# Side-chain requirements of a minibinder against a DUF3617 family protein

The site on this target, a DUF3617 family protein from Alphaproteobacteria, poses a problem of mixed chemistry. Its strands and adjoining loops place aromatic rings among charged groups, polar side chains and glycines, so a binder must cover nonpolar surface without leaving buried polar groups unpaired.

Target sequence: MRRVLKLVAMVSAGAAVGLPAAAQAPELAMLGTLDKGAWTARIRPDGPTVRLCVRSGQEFIQMRHRQLNCDRFVVDDRAGEVTVQYTCRGHGYGRTSIRREGNRLVQIRSQGTEDGKPFSIDAEARYAGSC

Starting design, an 87-residue minibinder: HHDHLHYVTREQMERFLLNMHEDQVHQAKKKGKDPKEVEEFRKEFDENFDELFEEFLKEFAAAGGDPNKLFDVIAKVLEKFYKKLFQ

In silico complex, binder last:
């Protein structure tokens, strides 16, 4: 309990809700700015493409654990880049960073363990039209 | 949400430790580990949870309390525990 204070950079200013641009911004607001529709993620190097239908932008978080309802922890929630860590009880865990390069272009890095096997994804995703 | 760092609560860290342990249990079952050994593995984790969590807190502090290292530190603590258990 008391040791947790060392692990958390407190939003001590109360301005977490605050002044002026972010008073009521939802968690992971940057992902909400991404265009809704079909996106194609190209996995580097020379890897396959993955298609996703994006509604909230959070569809990029669990690329190796798609369709699983996992516990998550938002590590960093900046206007240009978010980092989310998640655990899927019994199926592994991941850490995903998503950097916005435009409302139709993001860079994704995700690494963790999927069903006992390590994974590492470095991908570029682009808006590709309607779903 | 600008420049915010999110709190990691004690309860969240406890849940993450449990979830990652459950991943190892599920993998052991998938590999055909003896059910008696799997049950002992679960019992040892439950009986040692508080000690494991305190060890995690020490290791996380030694890593600078960096939220990006949270799951890596948990994985290391669990791996050390499993090695001790099966020596």

All structures and outcomes here are computational predictions, with no experimental confirmation. Each step mutates the baseline, meaning the best design so far, and is compared with it. Mutations always refer to the binder.

Step 1. In the L57M/F71N variant, predicted recognition of the target is far poorer, and the baseline stays. Binder F71, in helix 3, lies against target Q85, Y86, T87 and Y93, whereas L57, in helix 2, has no stable contact. The variant cannot be placed reliably on the target. Loss of nonpolar bulk at position 71 is a plausible cause, although the two mutations are not separated.

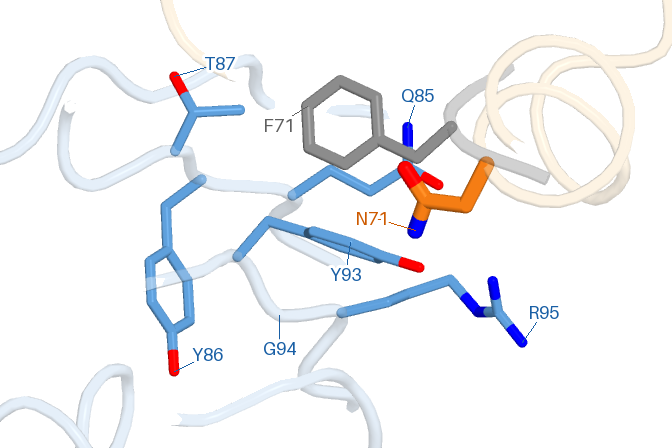
F71N overlaid on the earlier pose, with the old side chain in gray, the new one in orange, and target residues including Q85, Y86, T87 and Y93 in blue. These views use one predicted model apiece and draw its polar contacts as dashes; only those that persist from model to model count as bonds in the text.

Step 2. With V8F in place, modelled binding is far weaker than for the baseline. Binder V8 sits in the N-terminal loop and rests on target F73. The variant has no dependable binding geometry, suggesting that a large ring does not fit where the compact valine does. V8 is retained.

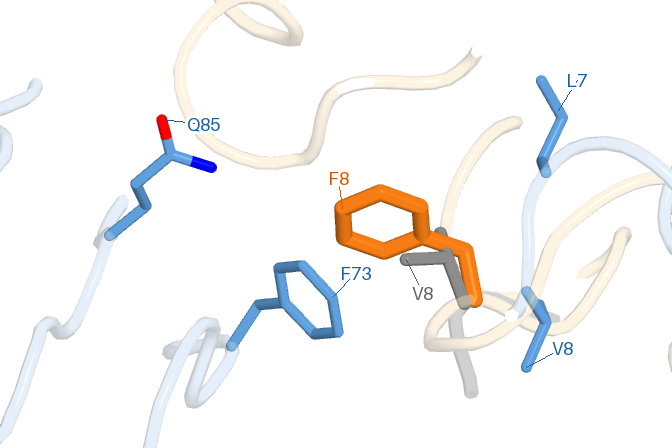
V8F overlaid on the earlier pose, with target L7, V8, F73 and Q85.

Step 3. Predicted engagement of the target by the H4Y variant is essentially unchanged. Binder loop residue H4 grazes target D76 and D77, while tyrosine settles against D77. The binder also shifts, bringing its F16 onto target T87, but the added contacts bring no clear benefit and the mutation is not kept.

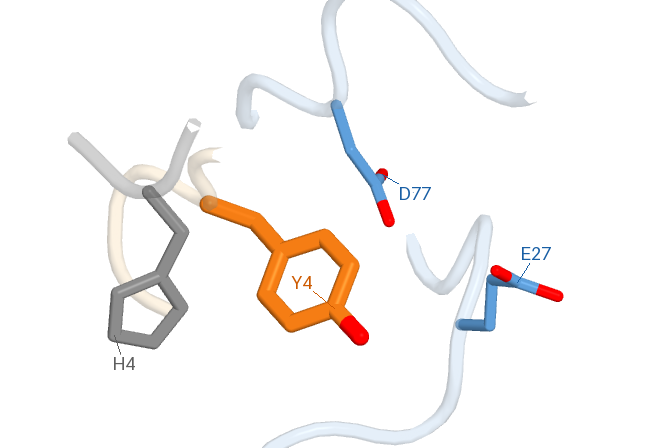
H4Y near target E27 and D77, with the old binder overlaid on the new pose.

Step 4. Modelling indicates that R15W/F60A greatly weakens the interface, and the pair is dropped. Binder R15, in helix 1, forms a salt bridge with target D71 that tryptophan cannot make. Binder F60, in helix 2, has no regular target contact but may support the fold. Either loss could explain why the variant finds no convincing pose.

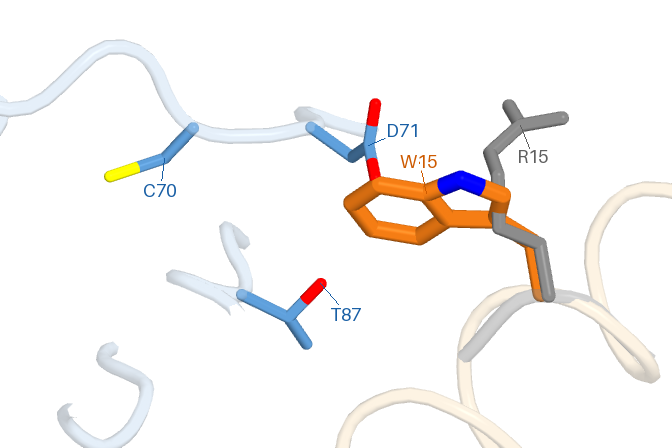
R15W overlaid on the earlier pose, with target C70, D71 and T87.

Step 5. D3A, when placed in the baseline, seems inconsequential for predicted binding. Neither aspartate nor alanine at this loop position stays in contact with the target, so the charge appears dispensable. The pose moves and binder F16 meets target T87, but the baseline stands.

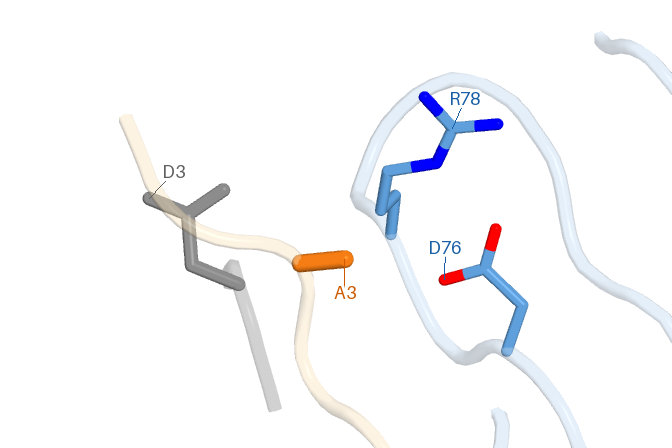
D3A near target D76 and R78, with the old binder overlaid on the new pose.

Step 6. The computed consequence of E54D is preserved binding. The mutation shortens an acidic side chain in helix 2 while keeping its charge. Although the pose shifts, neither residue engages the target consistently, which fits the neutral result. E54 remains.

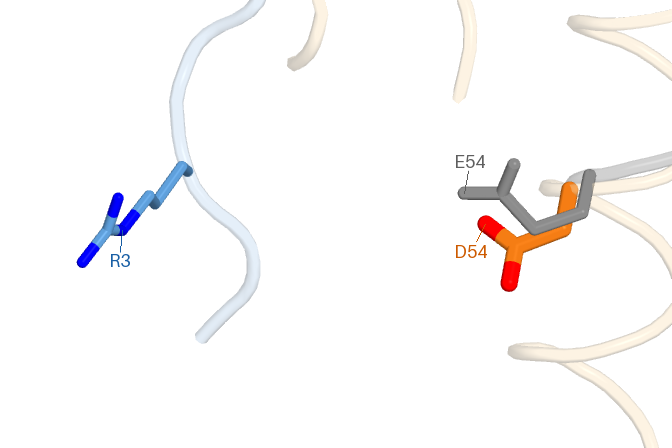
E54D, shown with target R3.

Step 7. In the E22P variant, predicted recognition is far poorer than in the baseline, which is retained. Binder E22 lies against target R89, and with proline there is no reliable docking. Proline lacks the backbone amide hydrogen used in helical hydrogen bonds, so it probably distorts helix 1, which carries much of the interface.

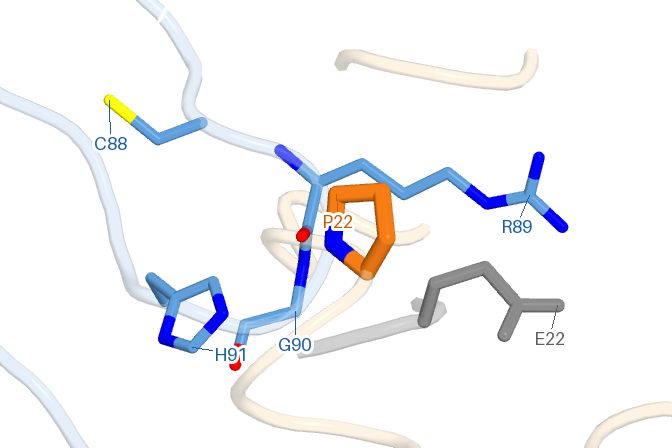
E22P overlaid on the earlier pose, with target C88, R89, G90 and H91.

Step 8. With R10L/P67D in place, binding is expected to be far weaker, and neither mutation is kept. Binder R10, in helix 1, has no lasting target contact. Binder P67, in helix 3, rests on target F73 and hydrogen-bonds through its backbone to target Q85. The variant's placement is uncertain. A carboxylate beside the aromatic ring may be costly, but R10L could also contribute.

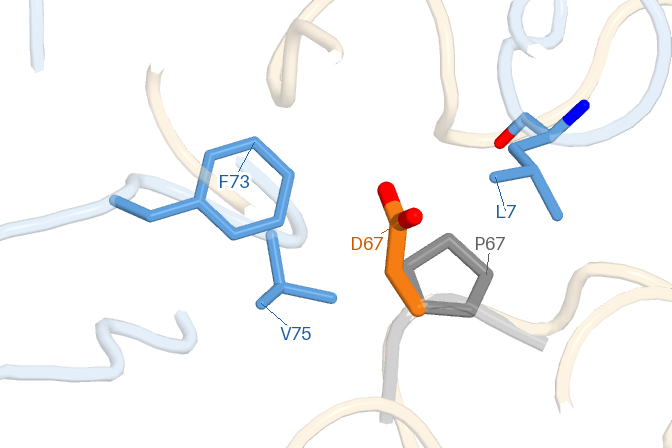
P67D overlaid on the earlier pose, with target L7, F73 and V75.

Step 9. Modelled engagement by the H1Q variant persists at about the baseline level. The binder's terminal histidine only brushes target A25, and glutamine has no steady partner. In the shifted pose, binder H6 gains a main-chain hydrogen bond with target V75, without evident advantage. H1Q is not carried forward.

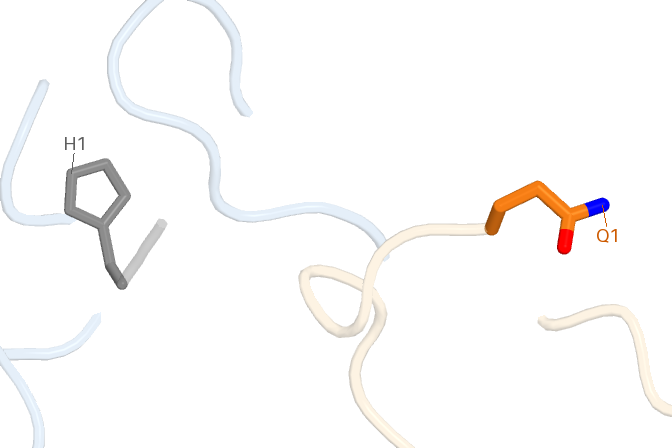
H1Q, with the old binder overlaid on the new pose and no target residue near enough to draw.

Step 10. Modelling indicates that Y7H leaves the interface about as strong as before. Both rings at this loop position merely skim target F73, which may explain the tolerance. The pose adjusts and binder L5 reaches target D76, but the baseline is unchanged.

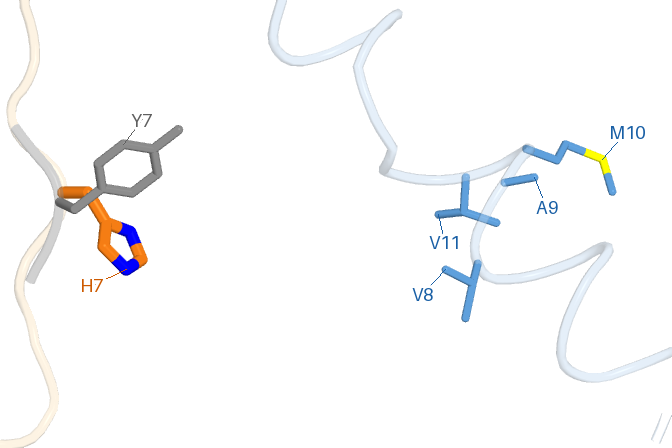
Y7H, shown with target V8, A9, M10 and V11.

Step 11. F71L appears favorable to predicted binding and enters the baseline. Leucine keeps the contacts with target Q85 and Y93 but gives up Y86 and T87. As the binder repositions, its H6 hydrogen-bonds to the backbone of target V74 and V75, and its Q12 meets target F73. A smaller side chain may let the binder seat better, provided it remains nonpolar, unlike the asparagine of step 1.

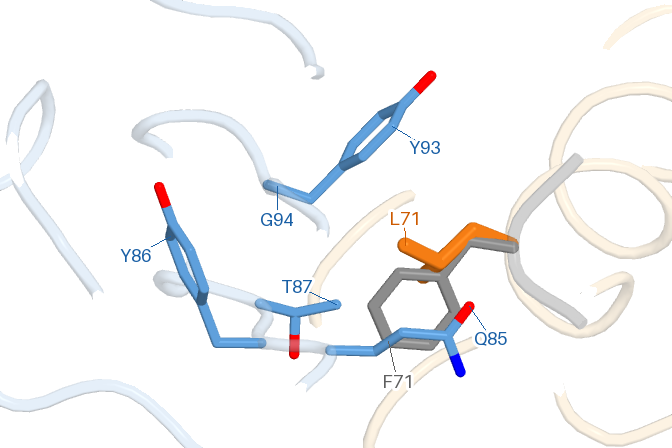
F71L, shown with target Q85, Y86, T87, Y93 and G94.

Step 12. The predicted consequence of R15K is preserved binding. Lysine reproduces both the packing and the salt bridge that arginine makes with target D71, suggesting that either long cationic side chain serves at this point on helix 1. The baseline keeps R15.

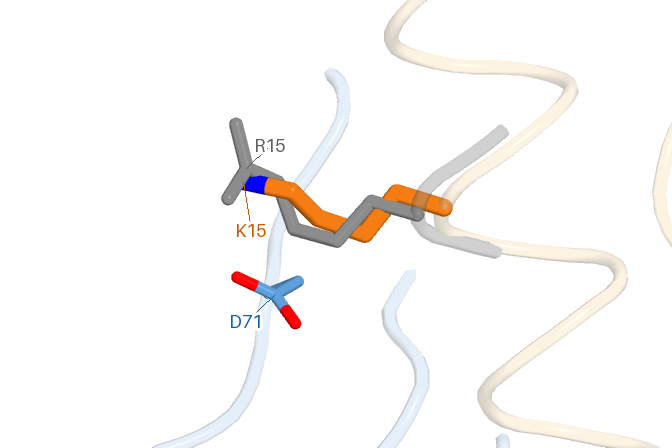
R15K, shown with target D71.

Step 13. In the Q12T variant, computed recognition is far poorer, so Q12 stays. Both residues contact target F73 from helix 1, but the pose changes. Binder H4 leaves target R78, and binder H6 loses its packing on target F73 and its hydrogen bond to the V74 backbone. New contacts from binder Y7 to target P26 and binder L70 to target F73 do not compensate. Threonine, which is β-branched and less suited to helices, may disturb the seating of the nearby loop.

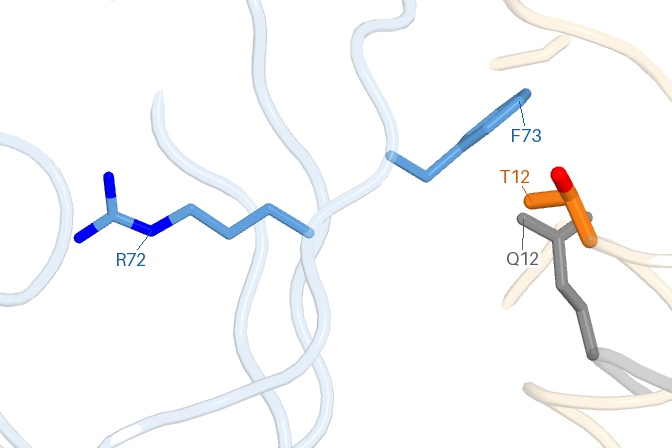
Q12T, shown with target R72 and F73.

Step 14. With N19E in place, predicted binding is far weaker, and the mutation is rejected. Binder N19, in helix 1, hydrogen-bonds to target D71 and T87 and fits against T87 and R89. Glutamate is longer, lacks the amide donor and would bring negative charge close to D71. Any of these could account for the lack of a well-defined complex.

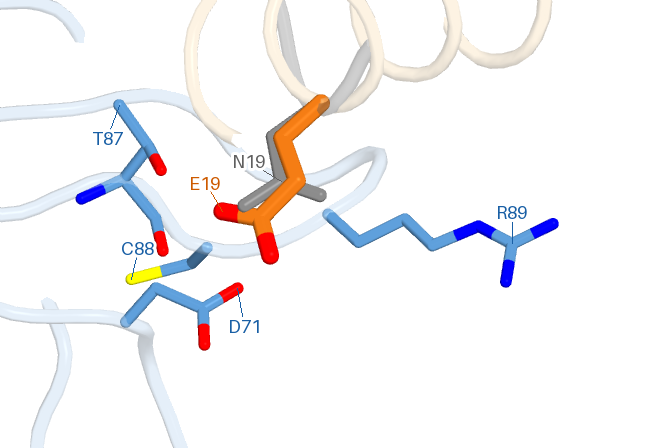
N19E overlaid on the earlier pose, with target D71, T87, C88 and R89.

Step 15. Modelled engagement by the L70Y variant wanes sharply. In the baseline, binder L70 in helix 3 makes only glancing contact with target F73 and Q85, so lost contacts hardly explain why the variant cannot be docked reliably. The larger, more polar tyrosine may crowd the interface or the binder's core. L70 is retained.

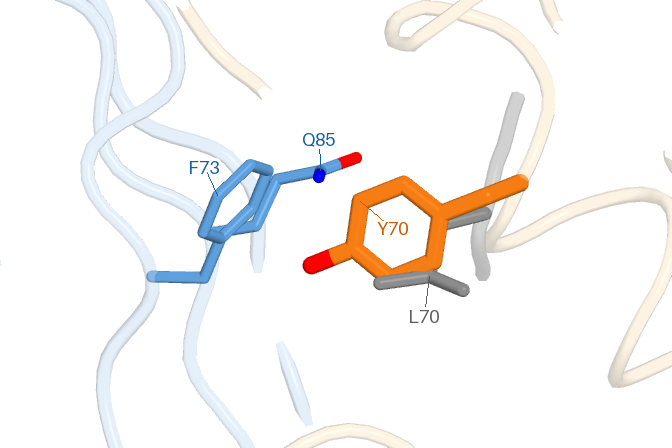
L70Y overlaid on the earlier pose, with target F73 and Q85.

Step 16. Modelling indicates that V8P greatly strengthens the interface, and it joins F71L in the baseline. Proline rests on target F73 as valine does, and binder Q12 loses its contact with that ring, so the contacts alone do not explain the gain. Proline may hold the loop in a suitable shape while avoiding the bulk of the phenylalanine in step 2.

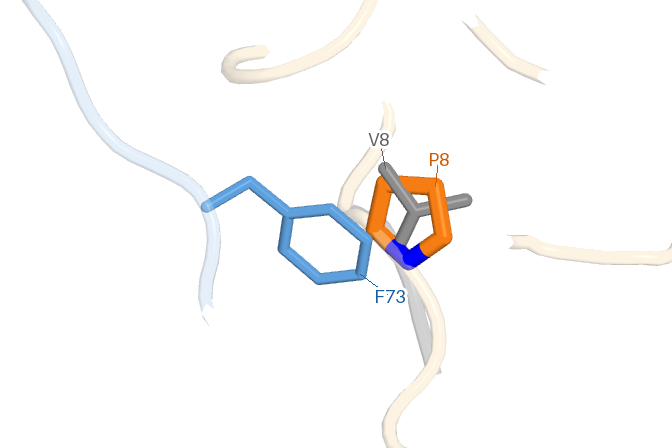
V8P beside target F73, with the old binder overlaid on the new pose.

Step 17. L17M/L18E seems favorable to predicted binding, and both helix 1 mutations are kept. Position 17 has no stable target contact before or after, while E18, unlike L18, lightly touches target R89. Binder E22 gains a salt bridge with R89, and binder D23 gains hydrogen bonds to the backbone of target G90 and H91. Binder Q27 loses its packing on target D115, and binder N68 its backbone hydrogen bond to target R95. Added negative charge near R89 may help, but neither mutation can be credited alone.

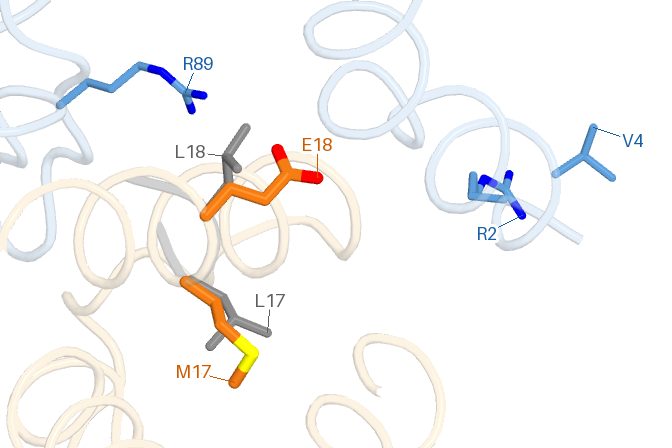
L17M and L18E, shown with target R2, V4 and R89.

The best design overall combines V8P, L17M, L18E and F71L. It is predicted to bind far better than the starting design, and its interface is modelled with confidence.

Final sequence: HHDHLHYPTREQMERFMENMHEDQVHQAKKKGKDPKEVEEFRKEFDENFDELFEEFLKEFAAAGGDPNKLLDVIAKVLEKFYKKLFQ

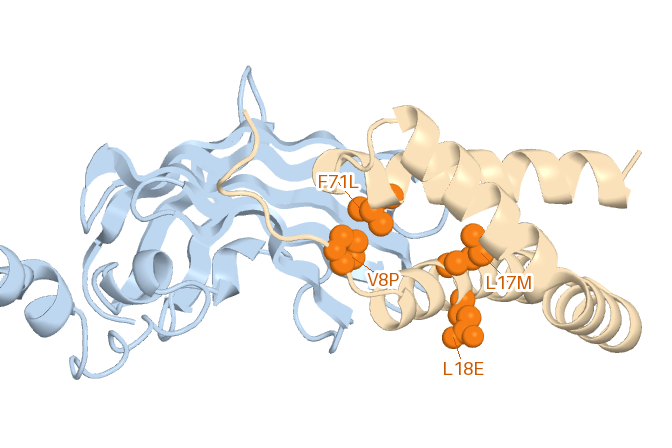
The whole final complex, with the target in pale blue, the binder in pale orange and the side chains that differ from the start as orange spheres.

The predictions favor closely fitted nonpolar cover for the target's aromatic rings. Binder H6, P8, F16 and P67 surround target F73, while binder M20 and L71 cover target Y93. Among the residues tried, proline is preferred at position 8 and leucine at position 71. The roles of H6, F16 and M20 rest on modelled contacts alone.

Around this patch, the predictions favor complementary polar groups on helix 1: arginine or lysine at position 15 for target D71, asparagine at 19 for target D71 and T87, and glutamate at 22 for target R89. Binder D23 pairs with the backbone of target G90 to G92, binder Q27 and K30 with target D115, and binder N68, from helix 3, with target R95, although these positions are not varied. Binder positions 1, 3, 4, 7 and 54 tolerate the substitutions tried.

The predictions disfavor bulky aromatics at binder positions 8 and 70, threonine at 12, glutamate at 19 and proline at 22. Less certainly, because the evidence comes from paired mutations, they also disfavor tryptophan at 15, aspartate at 67 and asparagine at 71.